The target is a hydrogenase maturation protease from Actinomycetota.

Target sequence: MTGEVLVGGIGLPWLRDLDFGTKFIERVENLPWPEGVLLEDLSYAAHRVLHRLQEIVPSKVVLVGAMPRDVDPPGTVRRYRLDLTPPPPEEVHDRLSESVGGIIDLDHTLAVVRYWQALPVDTTVIEVEPEDRAFGLGFSDPVEQAVEEVLRLVREEVGVTGVPG

Starting nanobody sequence: EVQLQESGGGLVQAGGSLRLSCAASGSISSDDFVGWYRQAPGKQREVVAVIYSNGITNYVDSVKGRFTISRDNAKNTVYLQMNSLKPEDTAVYYCNVKRMGRGSKDEWGKGTLVTVSS

Co-folded model of the target and the binder:
């Protein structure tokens, strides 16, 4: 379907805040969205995410997840336009090796899909700084509080063209 | 679609052992993630033990060293060996399969009750 916008969640199952992308999609997918917006849980191996992007061929992608950068307070929301410059082949090889072991996170997915040039020019990432990375379910308070801001940002990216927030 | 059915629950005294089984109606791929959850009365469901697709396991701290998750793909069955059981382990135990693929949803069993008496 030409012109579709893909909102993809990427999370690490069972690692509390690190599962933000998965649980965010679950929480918001049944809300009203503009026609042509697809919300999908992409929390699986990066090569399968690549194949999914090649099936949809979206005009815009918004990726949502938690990624520790360890420079901001927990719950901080970061939005950025993704630099599509392909990573060096040795970085992709390292990331693929980690992904074969079942590690699925935002950085691994981004490295693989950038290398294969599967993303549209209009690609945005929305990250949350995690607090609790322990084995378990549910978000820490700061990450829970970030959900509404992430939702607002996703809505801006997909449905509110040129309208100031 | 896979239907999951747990068995092996029951009443056991503290310090005892049980082995839970989870039979799947269809194939469980080696790429799928499998897990056991539990829910005590009046409490939220918590994850207990998981096996990732690469065979790595993880356990909630309260069961480490006592519980062992395993899978037998030829039998489409997931197991939870529970040793040194404590009254705090009393719960309904649910099997979970997380399918790897486009649009996948978790598959859940109907649960099996484990009661540990002091």
């Amino acid at each position: 379907m030409t012109g579709e916008v893909l909102v993809g969640g990427i999370g690490l199952p069972w690692l509390r805040d690190l599962d933000f992308g998965t649980k965010f999609i679950e929480r918001v997918e049944n809300l009203p969205w503009p026609e042509g917006v697809l919300l999908e849980d992409l929390s699986y191996a990066a090569h399968r995410v690549l194949h999914r992007l090649q099936e949809i061929v979206p005009s815009k992608v918004v990726l949502v997840g938690a990624m520790p950068r360890d420079v901001d307070p927990p719950g901080t929301v970061r939005r950025y336009r993704l630099d599509l410059t392909p990573p060096p082949p040795e970085e992709v090889h390292d990331r693929l090796s980690e992904s074969v072991g079942g590690i699925i996170d935002l950085d691994h997915t981004l490295a693989v899909v950038r290398y294969w040039q599967a993303l549209p020019v209009d690609t945005t990432v929305i990250e949350v700084e995690p607090e609790d990375r322990a084995f378990g379910l549910g978000f820490s308070d700061p990450v829970e509080q970030a959900v509404e801001e992430v939702l607002r940002l996703v809505r801006e990216e997909v449905g509110v063209t040129g309208v100031p927030g | 679609e896979v239907q999951l059915q747990e068995s092996g629950g029951g009443l056991v005294q503290a310090g005892g052992s049980l082995r839970l089984s989870c039979a799947a109606s269809g194939s469980i791929s080696s790429d799928d993630f499998v897990g056991w959850y539990r829910q005590a009365p009046g409490k939220q469901r918590e994850v207990v033990a998981v096996i990732y697709s690469n065979g790595i396991t993880n356990y909630v701290d309260s069961v480490k060293g006592r519980f062992t998750i395993s899978r037998d793909n030829a039998k489409n069955t997931v197991y939870l060996q529970m040793n040194s059981l404590k009254p705090e382990d009393t719960a309904v135990y649910y099997c979970n399969v997380k399918r790897m693929g486009r649009g996948s949803k978790d598959e859940w069993g109907k649960g099996t009750l484990v009661t540990v008496s002091s």

All structures and binding changes described here are computational predictions, not laboratory measurements.

## Trial 1: V50L and Y59L

Both swaps lie in the binder's CDR2 (residues are numbered sequentially along each chain). V50 rests against target W14 and F135, while Y59 only grazes F135. The pair is likely a large setback.

The variant has no reliable modelled pose, so its contacts cannot be read. Leucine may be too long for the space beside the two aromatic rings, though Y59L could also contribute. The starting design remains the reference, the best design so far.

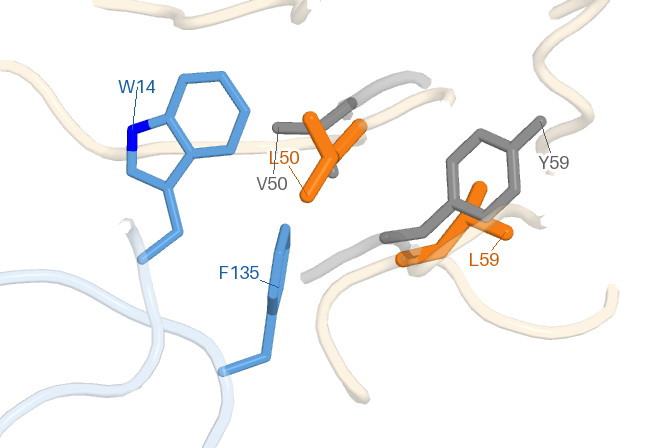
V50L and Y59L near target W14 and F135, with old side chains gray, new ones orange and target residues blue. Here and below, any dashes link polar atoms that lie close in one sampled model; the text goes by what most predictions agree on, which may be fewer bonds.

## Trial 2: V50R and R102S

Arginine replaces the same valine, and serine replaces CDR3 residue R102, which lies against target R52 despite their like charges. Predicted affinity for this variant drops sharply.

Again, no dependable pose emerges. Any relief of repulsion at position 102 is probably outweighed by forcing a long, charged side chain into an aromatic patch.

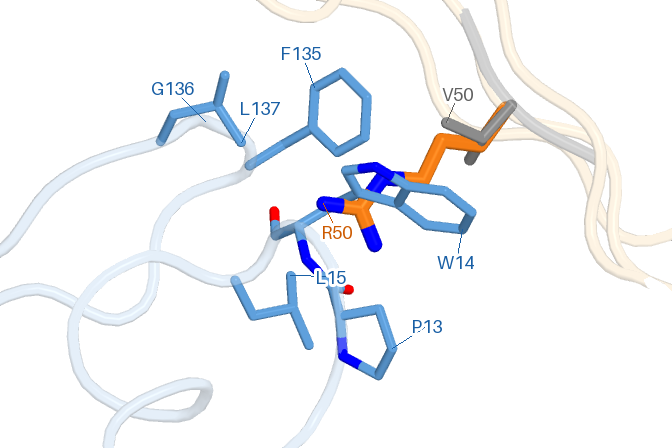
V50R laid onto the earlier design's pose, near target W14, L15 and F135.

## Trial 3: M100Q

In CDR3, M100 contacts target Y44 and hydrogen-bonds through its backbone to target R48. In short, M100Q is predicted to improve binding.

Glutamine keeps the Y44 contact, but the hydrogen bond is no longer seen, so the contacts do not explain the gain. A polar amide may suit this site better than methionine. The variant becomes the reference.

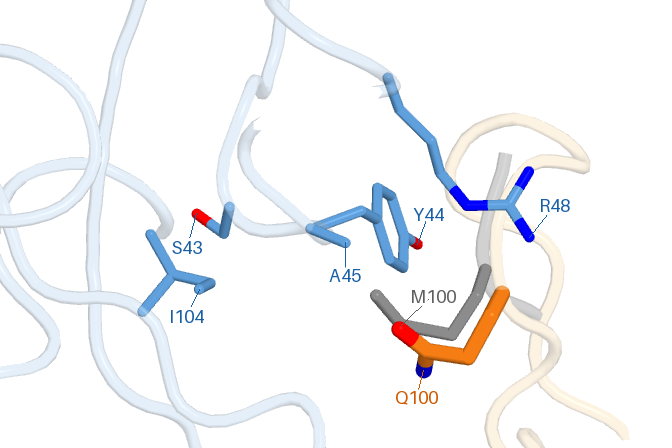
M100Q with target Y44, A45 and R48.

## Trial 4: F33L and N54A

F33 in CDR1 touches target P13, W14 and G102. N54 in CDR2 sits against target G101, and their backbones share a hydrogen bond. With F33L and N54A in place, predicted binding stays about level.

L33 still meets P13 and W14, and A54 touches G101 without the hydrogen bond. A nonaromatic hydrophobic residue therefore seems adequate at position 33. Neither swap is kept.

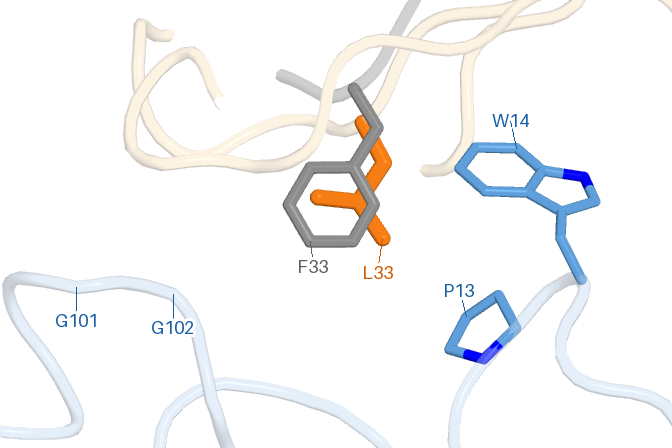
F33L with target P13, W14, G101 and G102.

## Trial 5: Y52S and G101D

Y52 in CDR2 hydrogen-bonds to the backbone of target P13 and leans on target W14 and I103. The binder's G101, in CDR3, brushes target Y44. Summed up briefly, the prediction for Y52S with G101D is much worse.

D101 forms a salt bridge with target R48, but S52 makes no lasting contact. Serine has a hydroxyl without tyrosine's reach or ring, and the new charge pair apparently cannot compensate.

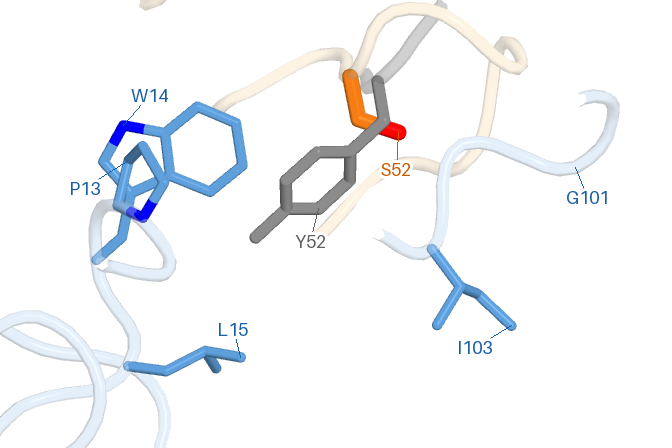
Y52S with target P13, W14 and I103.

## Trial 6: V34F and Y52D

The same tyrosine becomes aspartate, while CDR1 residue V34, in marginal contact with target W14, becomes phenylalanine. The combination is likely a setback.

F34 has no stable target contact and D52 merely skims target G101, although binder F33 now reaches target I103. Loss of the tyrosine's ring and hydrogen bond is again a plausible cause.

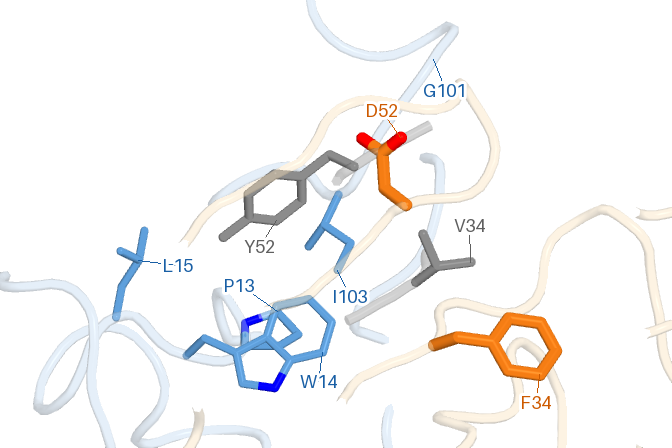
Y52D and V34F with target P13, W14, G101 and I103.

## Trial 7: S53L and G103R

S53 in CDR2 lightly touches target G101 and G102, and G103 in CDR3 has no consistent partner. Predicted affinity for the double variant goes down.

L53 settles against target G102 and R103 grazes target Y44, but binder Y52 loses its hydrogen bond to target P13. The bulkier leucine may displace its neighbor, trading a well-aligned bond for modest packing.

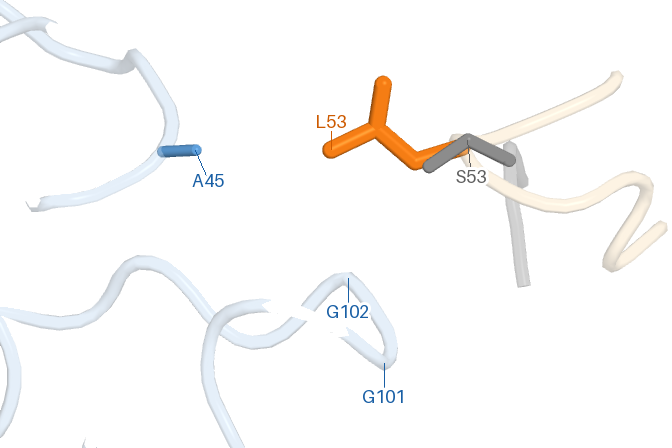
S53L with target A45, G101 and G102.

## Trial 8: N58F and G101S

N58 in CDR2 contacts target F135, and binder G101 just reaches target Y44. The short version for N58F with G101S is better predicted binding.

F58 spans target L15 and F135, and S101 rests against target R48. Binder Q100 gains a backbone-to-backbone hydrogen bond with target A45, and binder R102 reaches Y44, while framework V47 loses target G136. Fuller hydrophobic coverage and a better-seated CDR3 may both help, but their shares cannot be separated. Both swaps join M100Q in the reference.

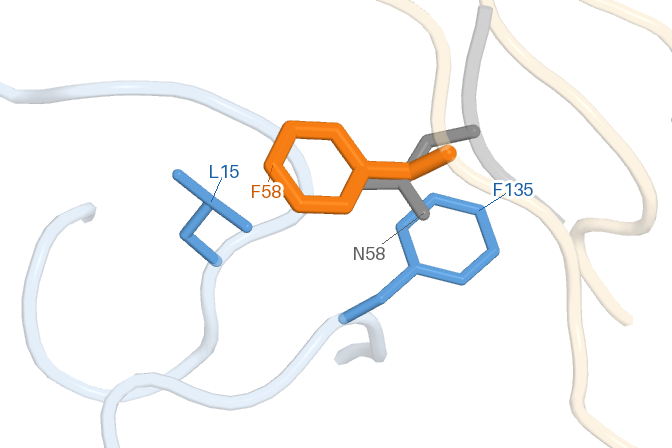
N58F with target L15 and F135.

## Trial 9: Y52P

This swap alone removes the tyrosine that engages target P13, W14 and I103. With Y52P in place, predicted binding falls steeply.

P52 retains only I103. Binder F58 also loses target L15, and Q100 loses its bond to target A45. Proline cannot donate the hydrogen bond to P13, and its constrained backbone may also reshape CDR2.

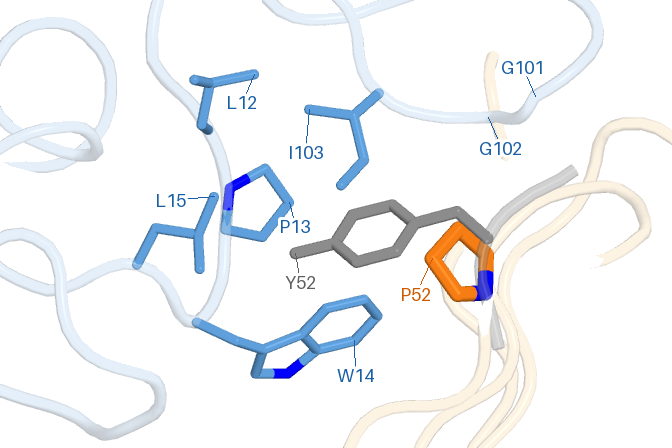
Y52P with target P13, W14, L15 and I103.

## Trial 10: D31P

D31 in CDR1 forms a salt bridge with R48, on a target helix. In a word, the prediction for D31P is worse.

P31 hardly reaches R48. In CDR3, Q100 loses its bond to target A45 and R102 leaves target Y44, while K98 approaches the similarly charged target K23. The salt bridge probably helps hold this side of the binder in position.

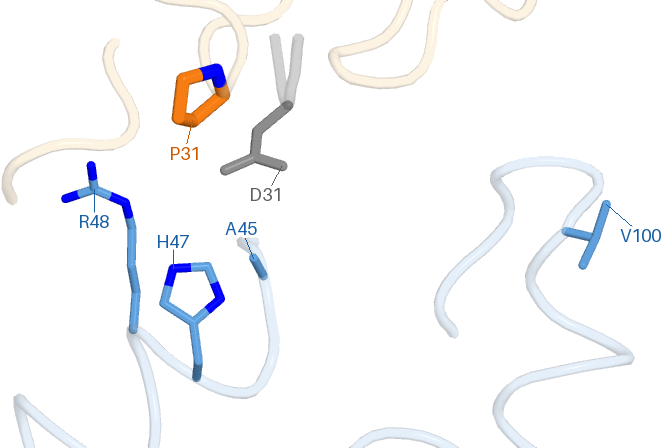
D31P with target A45, H47 and R48.

## Trial 11: F58N and R102E

Binder F58, which covers target L15 and F135, reverts to asparagine. R102, lying against target Y44 and R52, has its charge reversed. These swaps are likely a major setback.

N58 keeps only F135, and E102 finds no stable partner, despite being opposite in charge to R52. Binder Q100 loses its bond to target A45, although framework Y37 and V47 regain target L137 and G136. Lost packing at either swapped position could explain the decline.

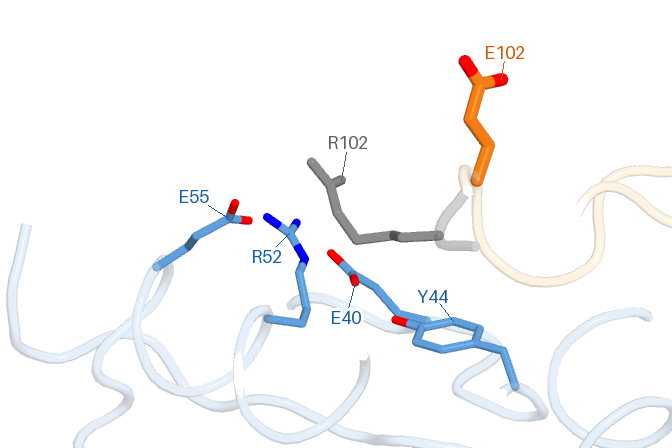
R102E with target E40, Y44, R52 and E55.

## Trial 12: S29Y and F33S

In CDR1, S29 makes no persistent contact, whereas F33 covers target P13 and W14. Predicted affinity for this variant decreases.

Y29 remains unengaged, and S33 keeps only W14. Binder N54 picks up target G102, but Q100 loses its bond to target A45 and K98 nears target K23. Since leucine appears tolerated at position 33, serine probably offers too little hydrophobic surface.

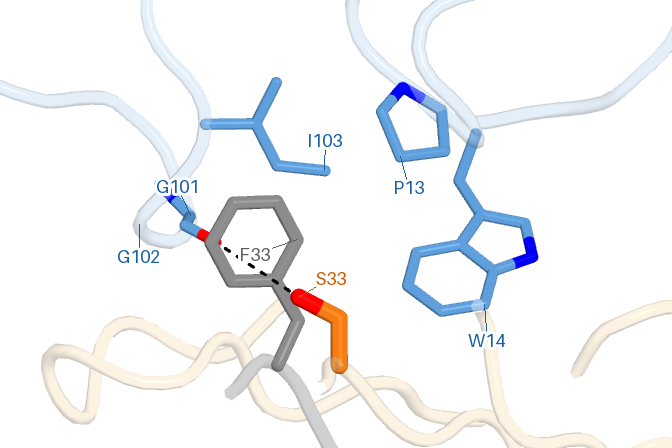
F33S with target P13, W14 and G102.

## Trial 13: G55A and F58W

In CDR2, G55 has no regular target contact, and F58 lies across target L15 and F135. In short, G55A with F58W is expected to weaken binding greatly.

A55 gains nothing, and W58 touches only F135. The framework regains target G136 and L137, but binder Q100 loses its bond to target A45, R102 leaves target Y44, and K98 nears target K23. Tryptophan may be too large for the site, or alanine may strain a turn that needs glycine.

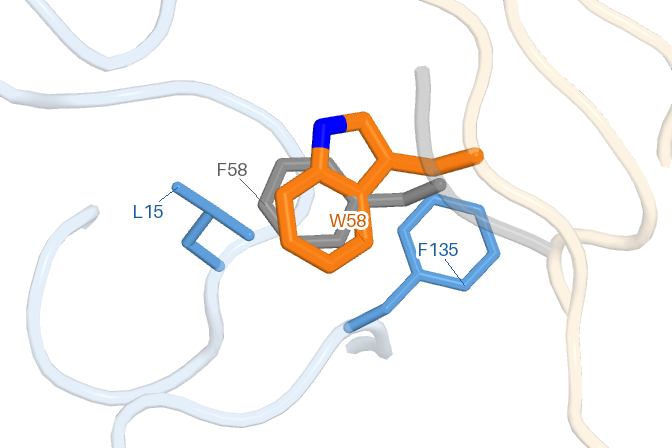
F58W with target L15 and F135.

## Trial 14: D31E

This swap lengthens the acidic binder side chain paired with target R48. With D31E in place, predicted binding is essentially unchanged.

E31 preserves the salt bridge, although binder Y52 loses target I103 and Q100 loses target Y44. Charge seems to matter more than length here. The reference keeps D31.

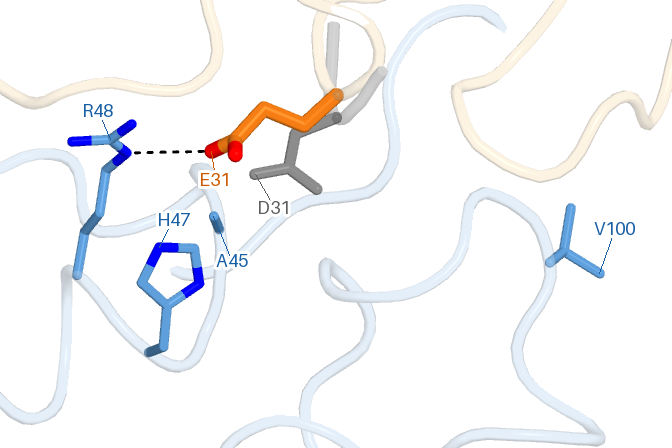
D31E with target A45, H47 and R48.

## Trial 15: D31F and F58Y

Phenylalanine replaces the aspartate paired with target R48, and the binder ring against target L15 and F135 gains a hydroxyl. In a word, the expected binding is worse.

F31 meets target H47 in place of the salt bridge, and binder Q100 loses its bond to target A45. Y58 keeps both hydrophobic contacts, so the missing charge is the likelier cause, though neither swap is isolated.

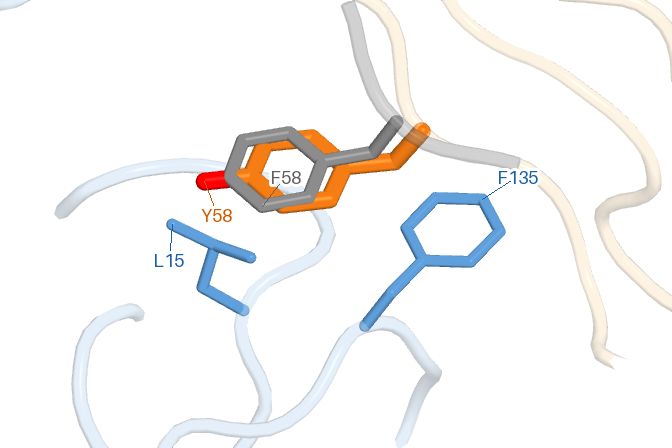
F58Y with target L15 and F135.

## Final design and target preferences

The best design is the reference from trial 8, carrying N58F, M100Q and G101S. It is predicted to bind far better than the starting nanobody, with moderate confidence in the modelled interface.

Final sequence: EVQLQESGGGLVQAGGSLRLSCAASGSISSDDFVGWYRQAPGKQREVVAVIYSNGITFYVDSVKGRFTISRDNAKNTVYLQMNSLKPEDTAVYYCNVKRQSRGSKDEWGKGTLVTVSS

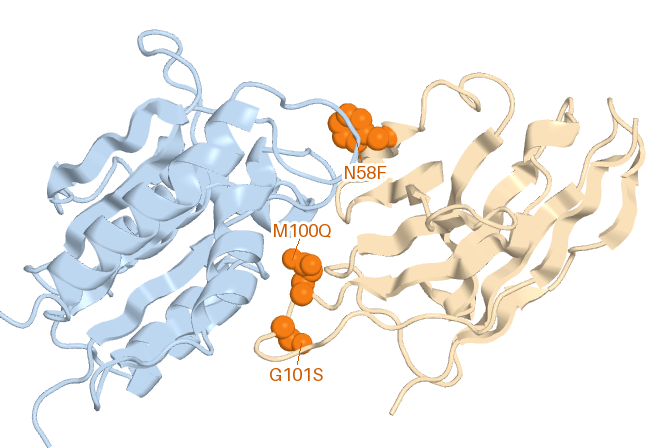
The final complex, with the target pale blue, the binder pale orange and side chains that differ from the start as orange spheres.

The predictions favor a binder that covers the target's hydrophobic loop residues P13, W14, L15, I103 and F135. Binder Y52 is central, supplying both a ring and a hydrogen bond to the target backbone. Around it, the evidence from paired swaps favors a compact valine at 50, phenylalanine or leucine at 33, and a phenylalanine-sized ring at 58. Binder Y37, V47 and K98 also contact target W14, but are untested.

Near target Y44, A45 and R48, the predictions favor an acidic residue at binder position 31, glutamine at 100 and, in combination with F58, serine at 101. The backbone bond from Q100 to A45 disappears in many poorer variants and may mark a well-seated CDR3.

They disfavor replacing Y52 or removing the charge at 31. With less certainty, they also disfavor added bulk at 50 or 53, serine at 33, tryptophan at 58 alongside alanine at 55, and replacing R102 merely because it sits near a like charge.